The starting design is a 68-residue minibinder modelled against a rhodanese domain-containing protein from Cucujiformia. Its second helix lies along the target and makes most of the contacts, with help from the third.

Target sequence: MLKLCFGGLLFACVLQLSSTKMSVKIATFDEVKNLNKNVVLIDVREPSELKEFGVIPGSINIPLKDVEKALKDLSSEEFGKLYGKNKPSLDTEIIFSCRSGRRSGLAADIAVKLGYQNVKNYQGSWLEWEQKIKE

Starting design: SGPIYIKRAINYLEKNIKKLSPKERELLEIIKFLYERGEYKLADPFVMQVYEEMKAAGRGKEFKRLVW

Co-folded model of the target and the binder:
Amino acid sequence: MLKLCFGGLLFACVLQLSSTKMSVKIATFDEVKNLNKNVVLIDVREPSELKEFGVIPGSINIPLKDVEKALKDLSSEEFGKLYGKNKPSLDTEIIFSCRSGRRSGLAADIAVKLGYQNVKNYQGSWLEWEQKIKE
Amino acid sequence: SGPIYIKRAINYLEKNIKKLSPKERELLEIIKFLYERGEYKLADPFVMQVYEEMKAAGRGKEFKRLVW
Repeated sequence: MLKLCFGGLLFACVLQLSSTKMSVKIATFDEVKNLNKNVVLIDVREPSELKEFGVIPGSINIPLKDVEKALKDLSSEEFGKLYGKNKPSLDTEIIFSCRSGRRSGLAADIAVKLGYQNVKNYQGSWLEWEQKIKE
Repeated sequence: SGPIYIKRAINYLEKNIKKLSPKERELLEIIKFLYERGEYKLADPFVMQVYEEMKAAGRGKEFKRLVW
């Protein structure tokens, strides 16, 4: 009785969670340009790319390879020490950016998998930023 | 371990990193990330894409010979 109920209930809970539309939304240039202070903008490029091409104001740099550890494993104190901003809570709006939107899409998927509920991909990323910021 | 051609592609690209375009460097980071996570089927189209970028720049023959 308990074994059957436990197994069935756990399976249904997993299916329900996996079927929830925890999709990544697309951030626009205007959202990134007019970034609210409560939004965490994470640039997942390598540091050398930021040195070579520039940064989006207000962003923090977490290279793609470090995103899972940073969001899953680091304490708020460790995160702040490494990246200069408070670690986002699960309901904090997070926008990922990179060069072309591909790496930031992968990072956004990691964040959703970790339970972050308000995740966006700035799909235009640096290529769009670079072009539009001069207008 | 993953498919040998993807490992060869990563090794070639890292050895030649100073010659890579910004787009090719971005593709390298994606390939490495996916390879390290065991996502080989997802990595494969990015290996093809970096080959096409290098081929368009006249640098594809050595890559093709050493990787495949």

Along helix 2, the binder's Pro22 rests on the target's Phe53, and Arg25 pairs with target Glu52. Binder Glu26 reaches the target's Arg99, Ser100 and Arg103, while binder Glu29 lies against target Glu46. Further along, binder Ile30 meets target Arg102 and Arg103, binder Phe33 covers a hydrophobic patch, and binder Arg37 pairs with target Glu68. From helix 3, Phe46 and Gln49 both touch the target's Arg102.

All structures and binding changes here are computed predictions, not measurements.

## Mutant 1

The binder's Gln49 hydrogen-bonds to the target's Arg102. Does methionine in place of Gln49 favour binding or disfavour it?

Prediction: It strongly disfavours binding, and the mutant cannot be placed reliably on the target. Methionine lacks glutamine's amide, whose hydrogen bond may be a support this particular design cannot spare.

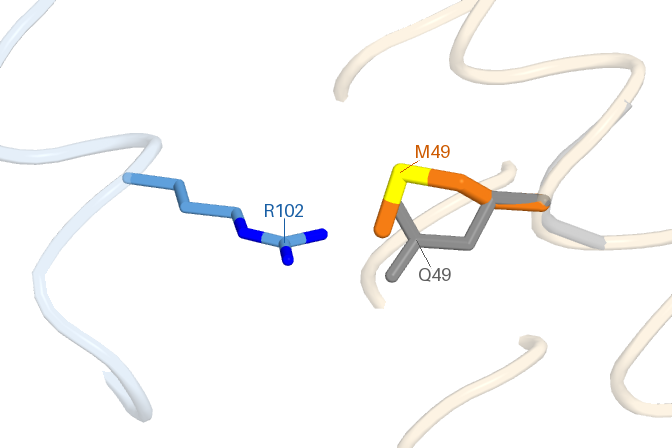
Methionine (orange) in place of Gln49 (gray), laid onto the earlier pose, with the target's Arg102 in blue. Dashes in these pictures mark polar contacts in a single prediction; the description keeps to bonds found in a majority of the models.

## Mutant 2

Lys23, on the binder's helix 2, only grazes target Arg99. Would you rate arginine in place of Lys23 as positive, negative or null for affinity?

Prediction: Strongly negative, most likely. No dependable pose emerges. A bulkier cation may sit poorly near the target's arginines, but so faint an original contact does not explain so large a loss.

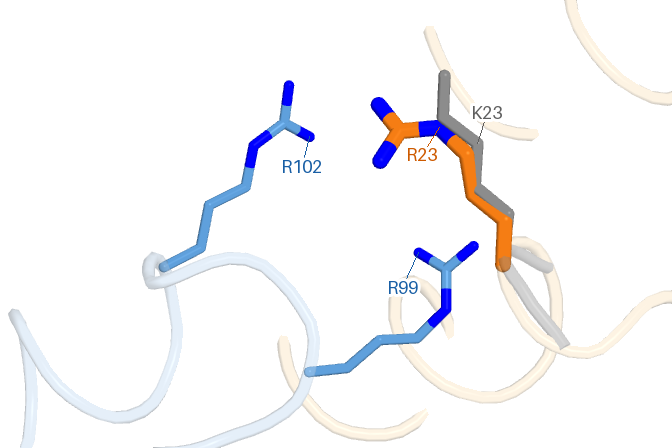
Arginine in place of Lys23, laid onto the earlier pose beside target Arg99 and Arg102.

## Mutant 3

The binder's Arg37, on helix 2, forms a salt bridge with target Glu68. What happens to binding with tyrosine in place of Arg37?

Prediction: Binding probably stays level, and the replacement is not kept. The binder sits differently, with Tyr37 making no lasting contact. The salt bridge may be dispensable, though the change of pose clouds that inference.

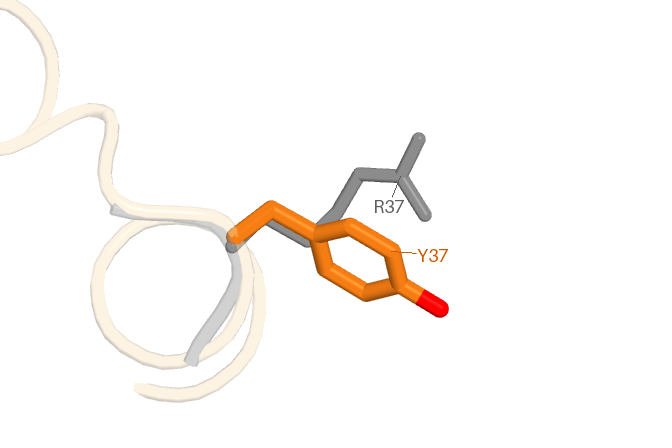
Tyrosine in place of Arg37, with the old binder laid onto the new pose.

## Mutant 4

Phe33, on the binder's helix 2, nestles against target Leu64, Leu106 and Ile110. Does tyrosine in place of Phe33 sacrifice binding strength, preserve it or add to it?

Prediction: Strength is sacrificed. Tyr33 keeps Leu64 and Ile110 but loses Leu106. These hydrocarbon side chains offer a hydroxyl no partner, which may push the ring from its seat.

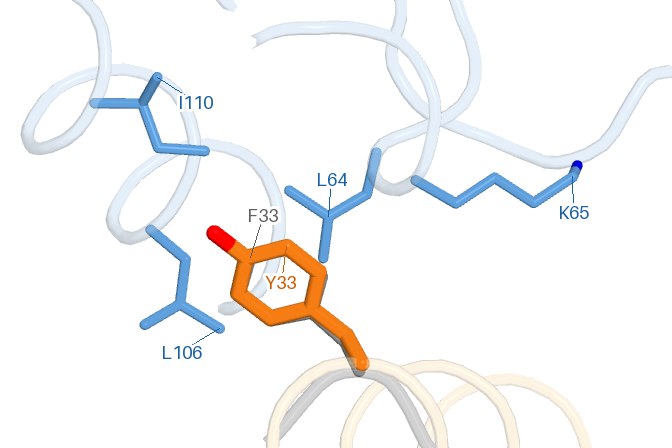
Tyrosine in place of Phe33, with target Leu64, Lys65, Leu106 and Ile110.

## Mutant 5

The binder's Pro22 lies against the ring of target Phe53. Would ordering glutamate in place of Pro22 give a better binder than the best design so far?

Prediction: No, a worse binder is expected. Glu22 keeps the Phe53 contact and forms a salt bridge with target Arg99. However, binder Arg25 loses its bridge to target Glu52, and binder Glu26 its hydrogen bond to the backbone of target Ser100. The new charge pair apparently fails to repay the disturbance nearby.

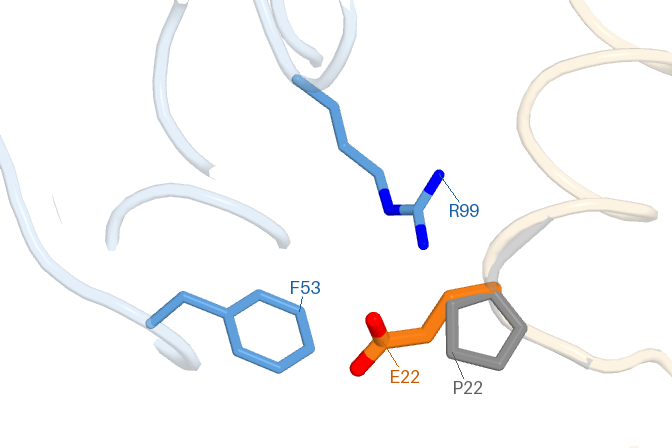
Glutamate in place of Pro22 near target Phe53 and Arg99, with the old binder laid onto the new pose.

## Mutant 6

Phe46, on the binder's helix 3, leans on target Arg102. Does tyrosine in place of Phe46 favour binding or disfavour it?

Prediction: It favours binding, and this mutant becomes the best design so far. Tyr46 only brushes Arg102, so its contacts do not explain the gain. A more polar ring may simply suit this charged neighbourhood.

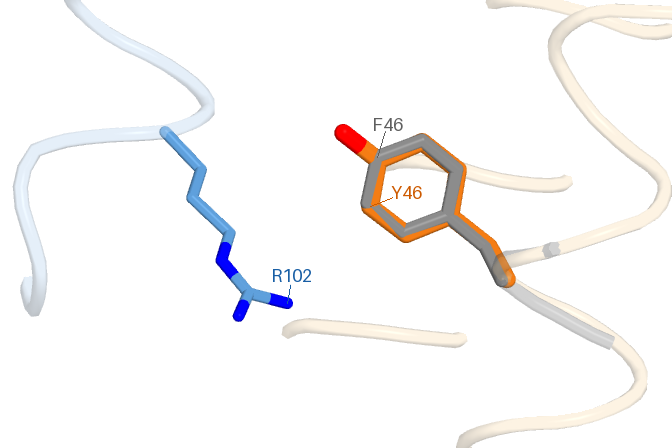
Tyrosine in place of Phe46, beside target Arg102.

## Mutant 7

In the design now carrying Tyr46, Glu29 on helix 2 presses against target Glu46 despite their like charges. Is glutamine in place of Glu29 positive, negative or null for affinity?

Prediction: Negative, most likely, and by a wide margin. Gln29 still touches Glu46 and the repulsion is gone, so the direct contacts offer no explanation. Perhaps the negative charge helps at longer range, given the target's nearby arginines.

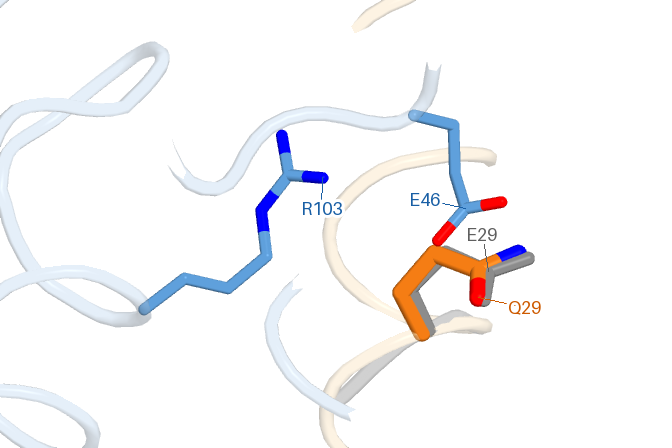
Glutamine in place of Glu29, with target Glu46 and Arg103.

## Mutant 8

The binder's Pro22 still rests on target Phe53. What happens to binding when the binder carries glutamine in place of Pro22?

Prediction: Binding probably deteriorates. Gln22 touches target Phe53 and Arg99, and binder Glu29 gains a bridge to target Arg103 while nearing the like-charged target Glu49. Binder Arg25 again loses its salt bridge, and binder Glu26 its bond to the target's backbone. Proline's rigidity may be what positions these neighbours.

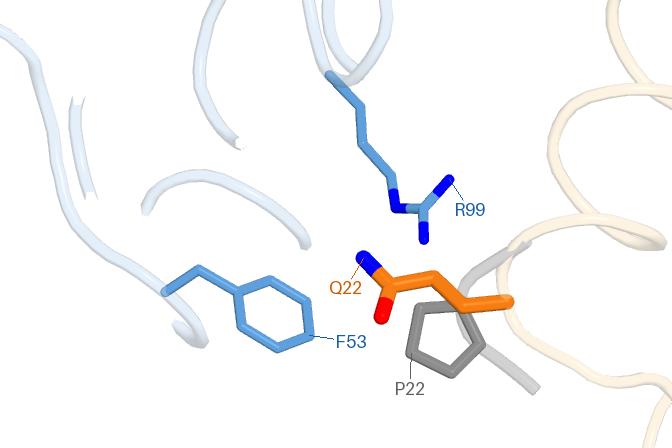
Glutamine in place of Pro22, with target Phe53 and Arg99.

## Mutant 9

In the best design so far, Glu26 on helix 2 forms salt bridges with target Arg99 and Arg103 and hydrogen-bonds to both backbone and side chain of target Ser100. Does tyrosine in place of Glu26 cost binding strength, preserve it or raise it?

Prediction: It costs strength. The binder adopts another pose, in which Tyr26 has no steady partner. A large neutral ring presumably cannot stand in for a carboxylate among these positive charges and hydrogen-bond donors.

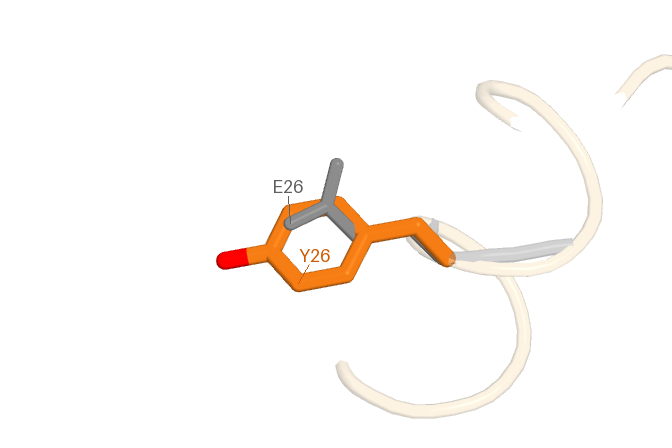
Tyrosine in place of Glu26, with the old binder laid onto the new pose.

## Mutant 10

Glutamine has nearly the shape of the binder's Glu26, which engages target Arg99, Ser100 and Arg103. Would ordering glutamine in place of Glu26 give a better binder?

Prediction: No, a far worse one is expected. The pose again changes, and Gln26 holds no consistent contact. Since both neutral replacements lose the site, even one of matching size, the charge itself seems to matter.

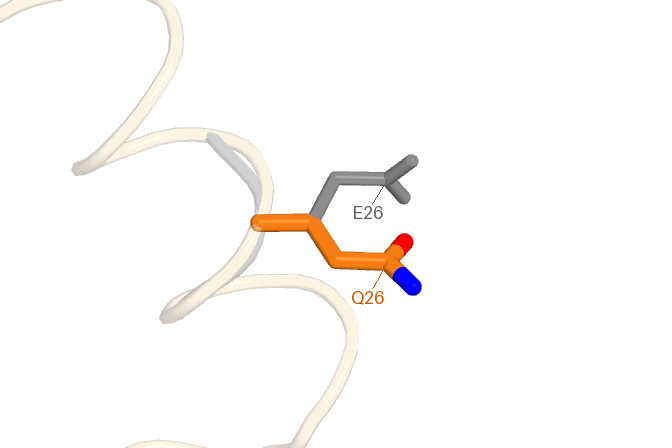
Glutamine in place of Glu26, with the old binder laid onto the new pose.

## Mutant 11

With Tyr46 present, the binder's Phe33 still covers target Leu64, Leu106 and Ile110. Does tyrosine in place of Phe33 favour or disfavour binding in this setting?

Prediction: It disfavours binding heavily, leaving no trustworthy pose. The hydroxyl is unfavourable in both backgrounds, which supports the idea that this patch prefers a wholly nonpolar partner.

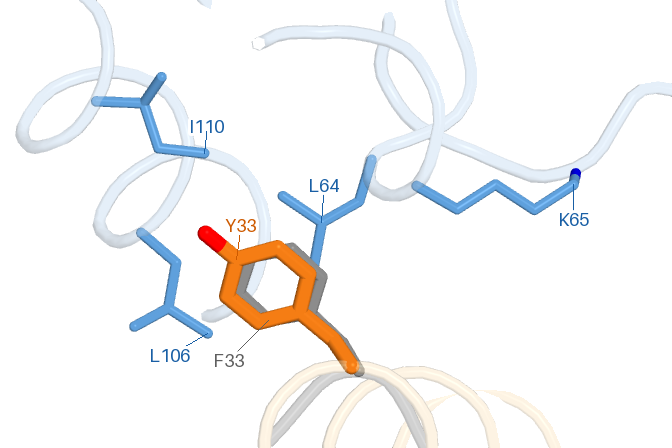
Tyrosine in place of Phe33, among target Leu64, Lys65, Leu106 and Ile110.

## Mutant 12

The binder's Glu29 sits against Glu46, an acidic residue in a target loop. Would you rate methionine in place of Glu29 as positive, negative or null for affinity?

Prediction: Sharply negative, most likely. The binder shifts, and Met29 finds no stable contact. Both a polar and a hydrophobic neutral residue fare badly here, suggesting that the carboxylate contributes more than its apparent clash costs.

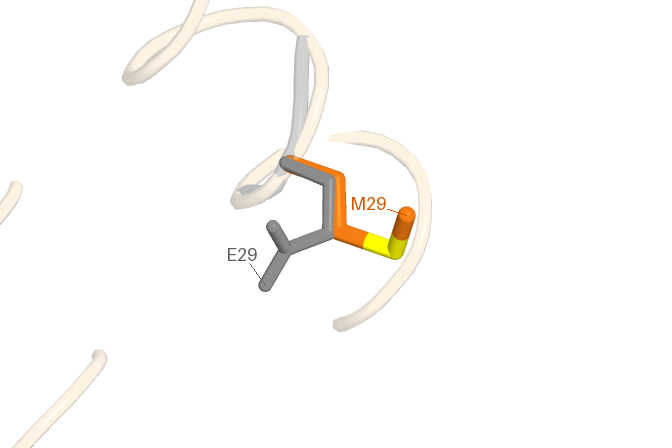
Methionine in place of Glu29, with the old binder laid onto the new pose.

## Mutant 13

The contact between binder Pro22 and target Phe53 is nonpolar. What happens to binding with isoleucine in place of Pro22?

Prediction: Binding probably weakens. Ile22 touches target Phe53 and Arg99, and its neighbours rearrange much as they do with glutamine: binder Arg25 parts from target Glu52, and binder Glu26 from the backbone of target Ser100. Hydrophobicity alone seems no substitute for proline's geometry.

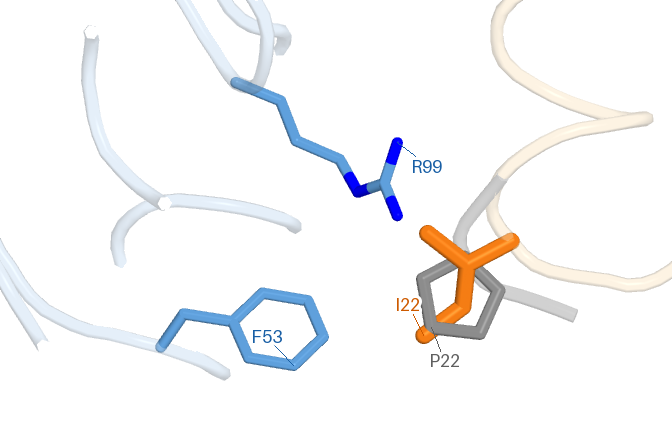
Isoleucine in place of Pro22, with target Phe53 and Arg99.

## Mutant 14

The aromatic ring of binder Phe33 spans target Leu64, Leu106 and Ile110. Does leucine in place of Phe33 sacrifice binding strength, maintain it or improve it?

Prediction: Much strength is sacrificed, and the binder's placement becomes uncertain. Leucine is nonpolar but smaller and branched, and probably cannot cover the patch as the flat ring does.

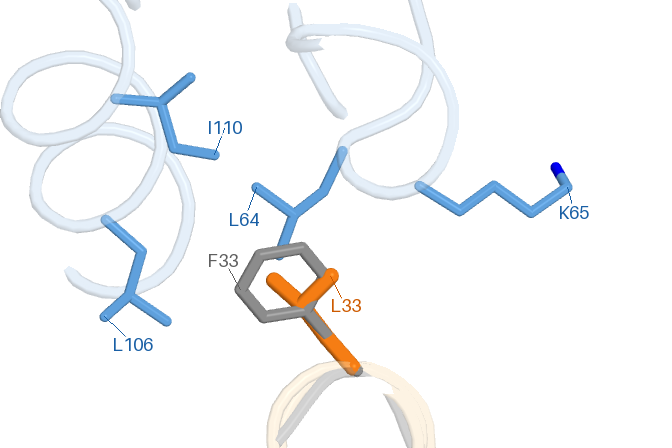
Leucine in place of Phe33, laid onto the earlier pose with target Leu64, Lys65, Leu106 and Ile110.

## Mutant 15

Methionine offers a long, flexible side chain to the same hydrophobic patch beneath binder Phe33. Would ordering methionine in place of Phe33 give a better binder?

Prediction: No, a much worse binder is expected, with no convincing pose. Taken with leucine and tyrosine, this suggests that the patch needs both the shape of phenylalanine and its lack of polarity.

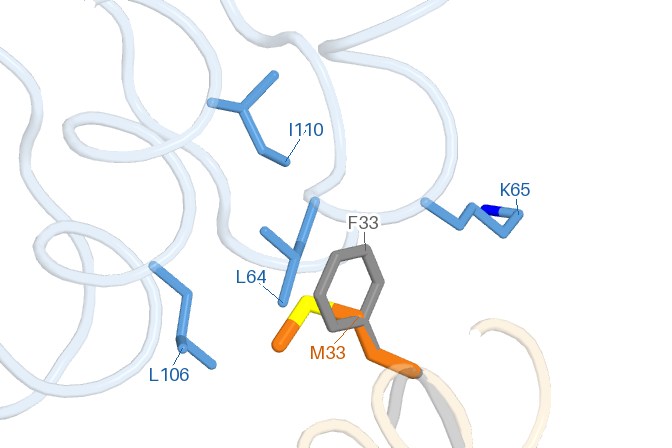
Methionine in place of Phe33, laid onto the earlier pose with target Leu64, Lys65, Leu106 and Ile110.

## Mutant 16

Arg25, on the binder's helix 2, forms a salt bridge with target Glu52. Does glutamine in place of Arg25 favour binding or disfavour it?

Prediction: It disfavours binding. Gln25 hydrogen-bonds to target Ser48 instead, and binder Glu26 loses its bridge to target Arg103. A neutral hydrogen bond is probably a poor exchange for the charge pairing.

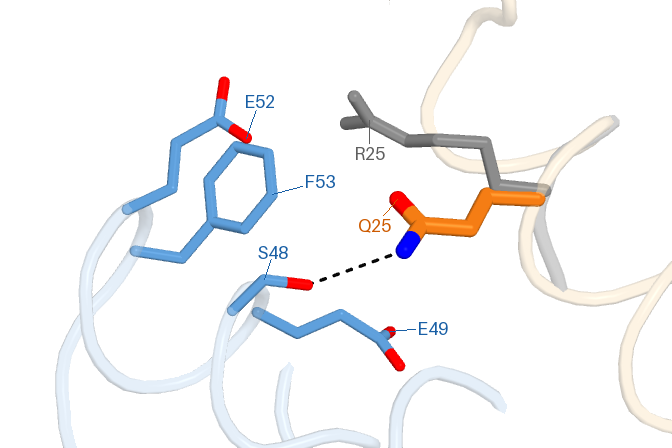
Glutamine in place of Arg25, with target Ser48, Glu49, Glu52 and Phe53.

## Mutant 17

The small ring of binder Pro22 meets the aromatic ring of target Phe53. Is phenylalanine in place of Pro22 positive, negative or null for affinity?

Prediction: Very negative, most likely. Phe22 keeps the Phe53 contact, but binder Arg25 loses its salt bridge and binder Glu26 its bond to the target's backbone. Every replacement at position 22 shares these losses, which points to a positioning role for proline. Bulk may account for the extra penalty here.

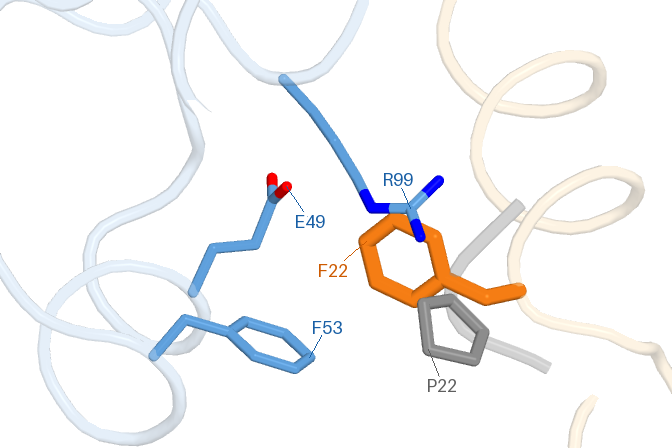
Phenylalanine in place of Pro22, with target Glu49, Phe53 and Arg99.

## Mutant 18

The binder's Gln49 hydrogen-bonds to target Arg102, now with Tyr46 one helical turn away. What happens to binding when this design carries methionine in place of Gln49?

Prediction: Binding probably improves, making this the best design so far. Met49 only skims Arg102. Binder Phe33 gains contact with target Lys65, while binder Glu26 loses its bridge to target Arg103 and its bond to the backbone of target Ser100. These contacts do not readily explain the gain. The same replacement is strongly unfavourable alongside Phe46, so its predicted effect depends on position 46.

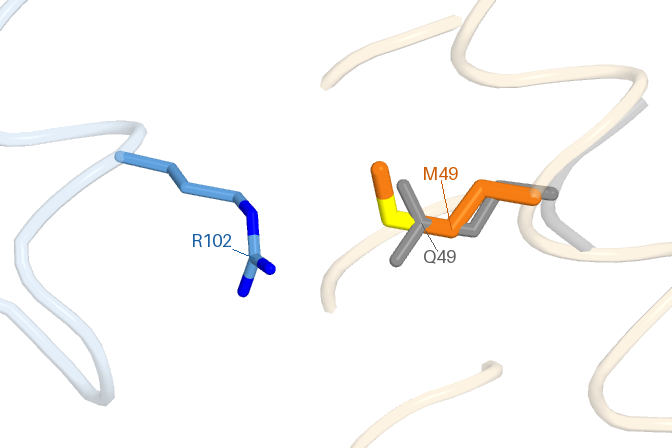
Methionine in place of Gln49, beside target Arg102.

## Mutant 19

The binder now carries Tyr46 and Met49, the latter hardly reaching target Arg102. Does glutamate in place of Met49 sacrifice binding strength, preserve it or add to it?

Prediction: Strength improves, and the replacement is kept. The binder's new Glu49 forms a salt bridge with Arg102. Binder Glu26 regains the backbone of target Ser100, and binder Phe33 trades target Lys65 for Leu106. Giving the arginine an oppositely charged partner is the likeliest source of the gain.

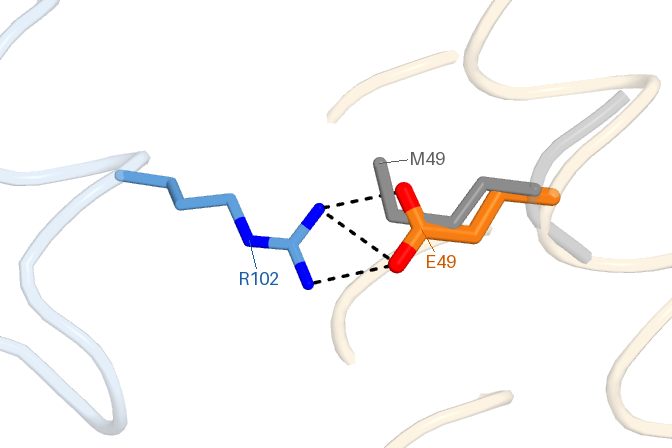
Glutamate in place of Met49, beside target Arg102.

## The resulting design

The best design overall is: SGPIYIKRAINYLEKNIKKLSPKERELLEIIKFLYERGEYKLADPYVMEVYEEMKAAGRGKEFKRLVW

It carries tyrosine in place of Phe46 and glutamate in place of Gln49, both on helix 3. It is predicted to bind far better than the starting design, and its interface is modelled with confidence.

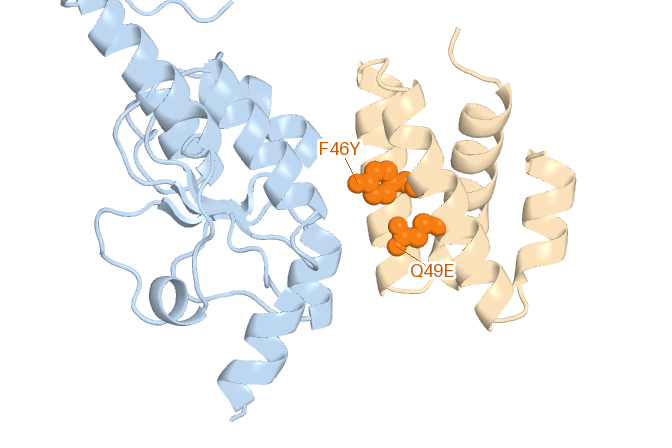
The whole final complex, with the target pale blue, the binder pale orange, and the binder's Tyr46 and Glu49 as orange spheres.

## What this target wants

The predictions favour a binder that brings acidic side chains to the target's arginines. Binder Glu26 pairs with target Arg99 and hydrogen-bonds to Ser100, while binder Glu49 pairs with target Arg102. Tyrosine is preferred to phenylalanine at binder position 46, although it makes little direct contact.

Along helix 2, they favour phenylalanine at position 33 for the target's Leu64, Leu106 and Ile110, arginine at 25 for target Glu52, and proline at 22 against target Phe53, where it seems to keep its neighbours aligned. Binder position 37 looks more tolerant, on the evidence of a single replacement.

The predictions argue against neutralising binder Glu26 or Glu29, even though the latter faces a like charge. They also disfavour a hydroxyl or a nonaromatic side chain at position 33, arginine at 23, and larger residues at 22, where any added contact comes at the expense of the polar bonds nearby.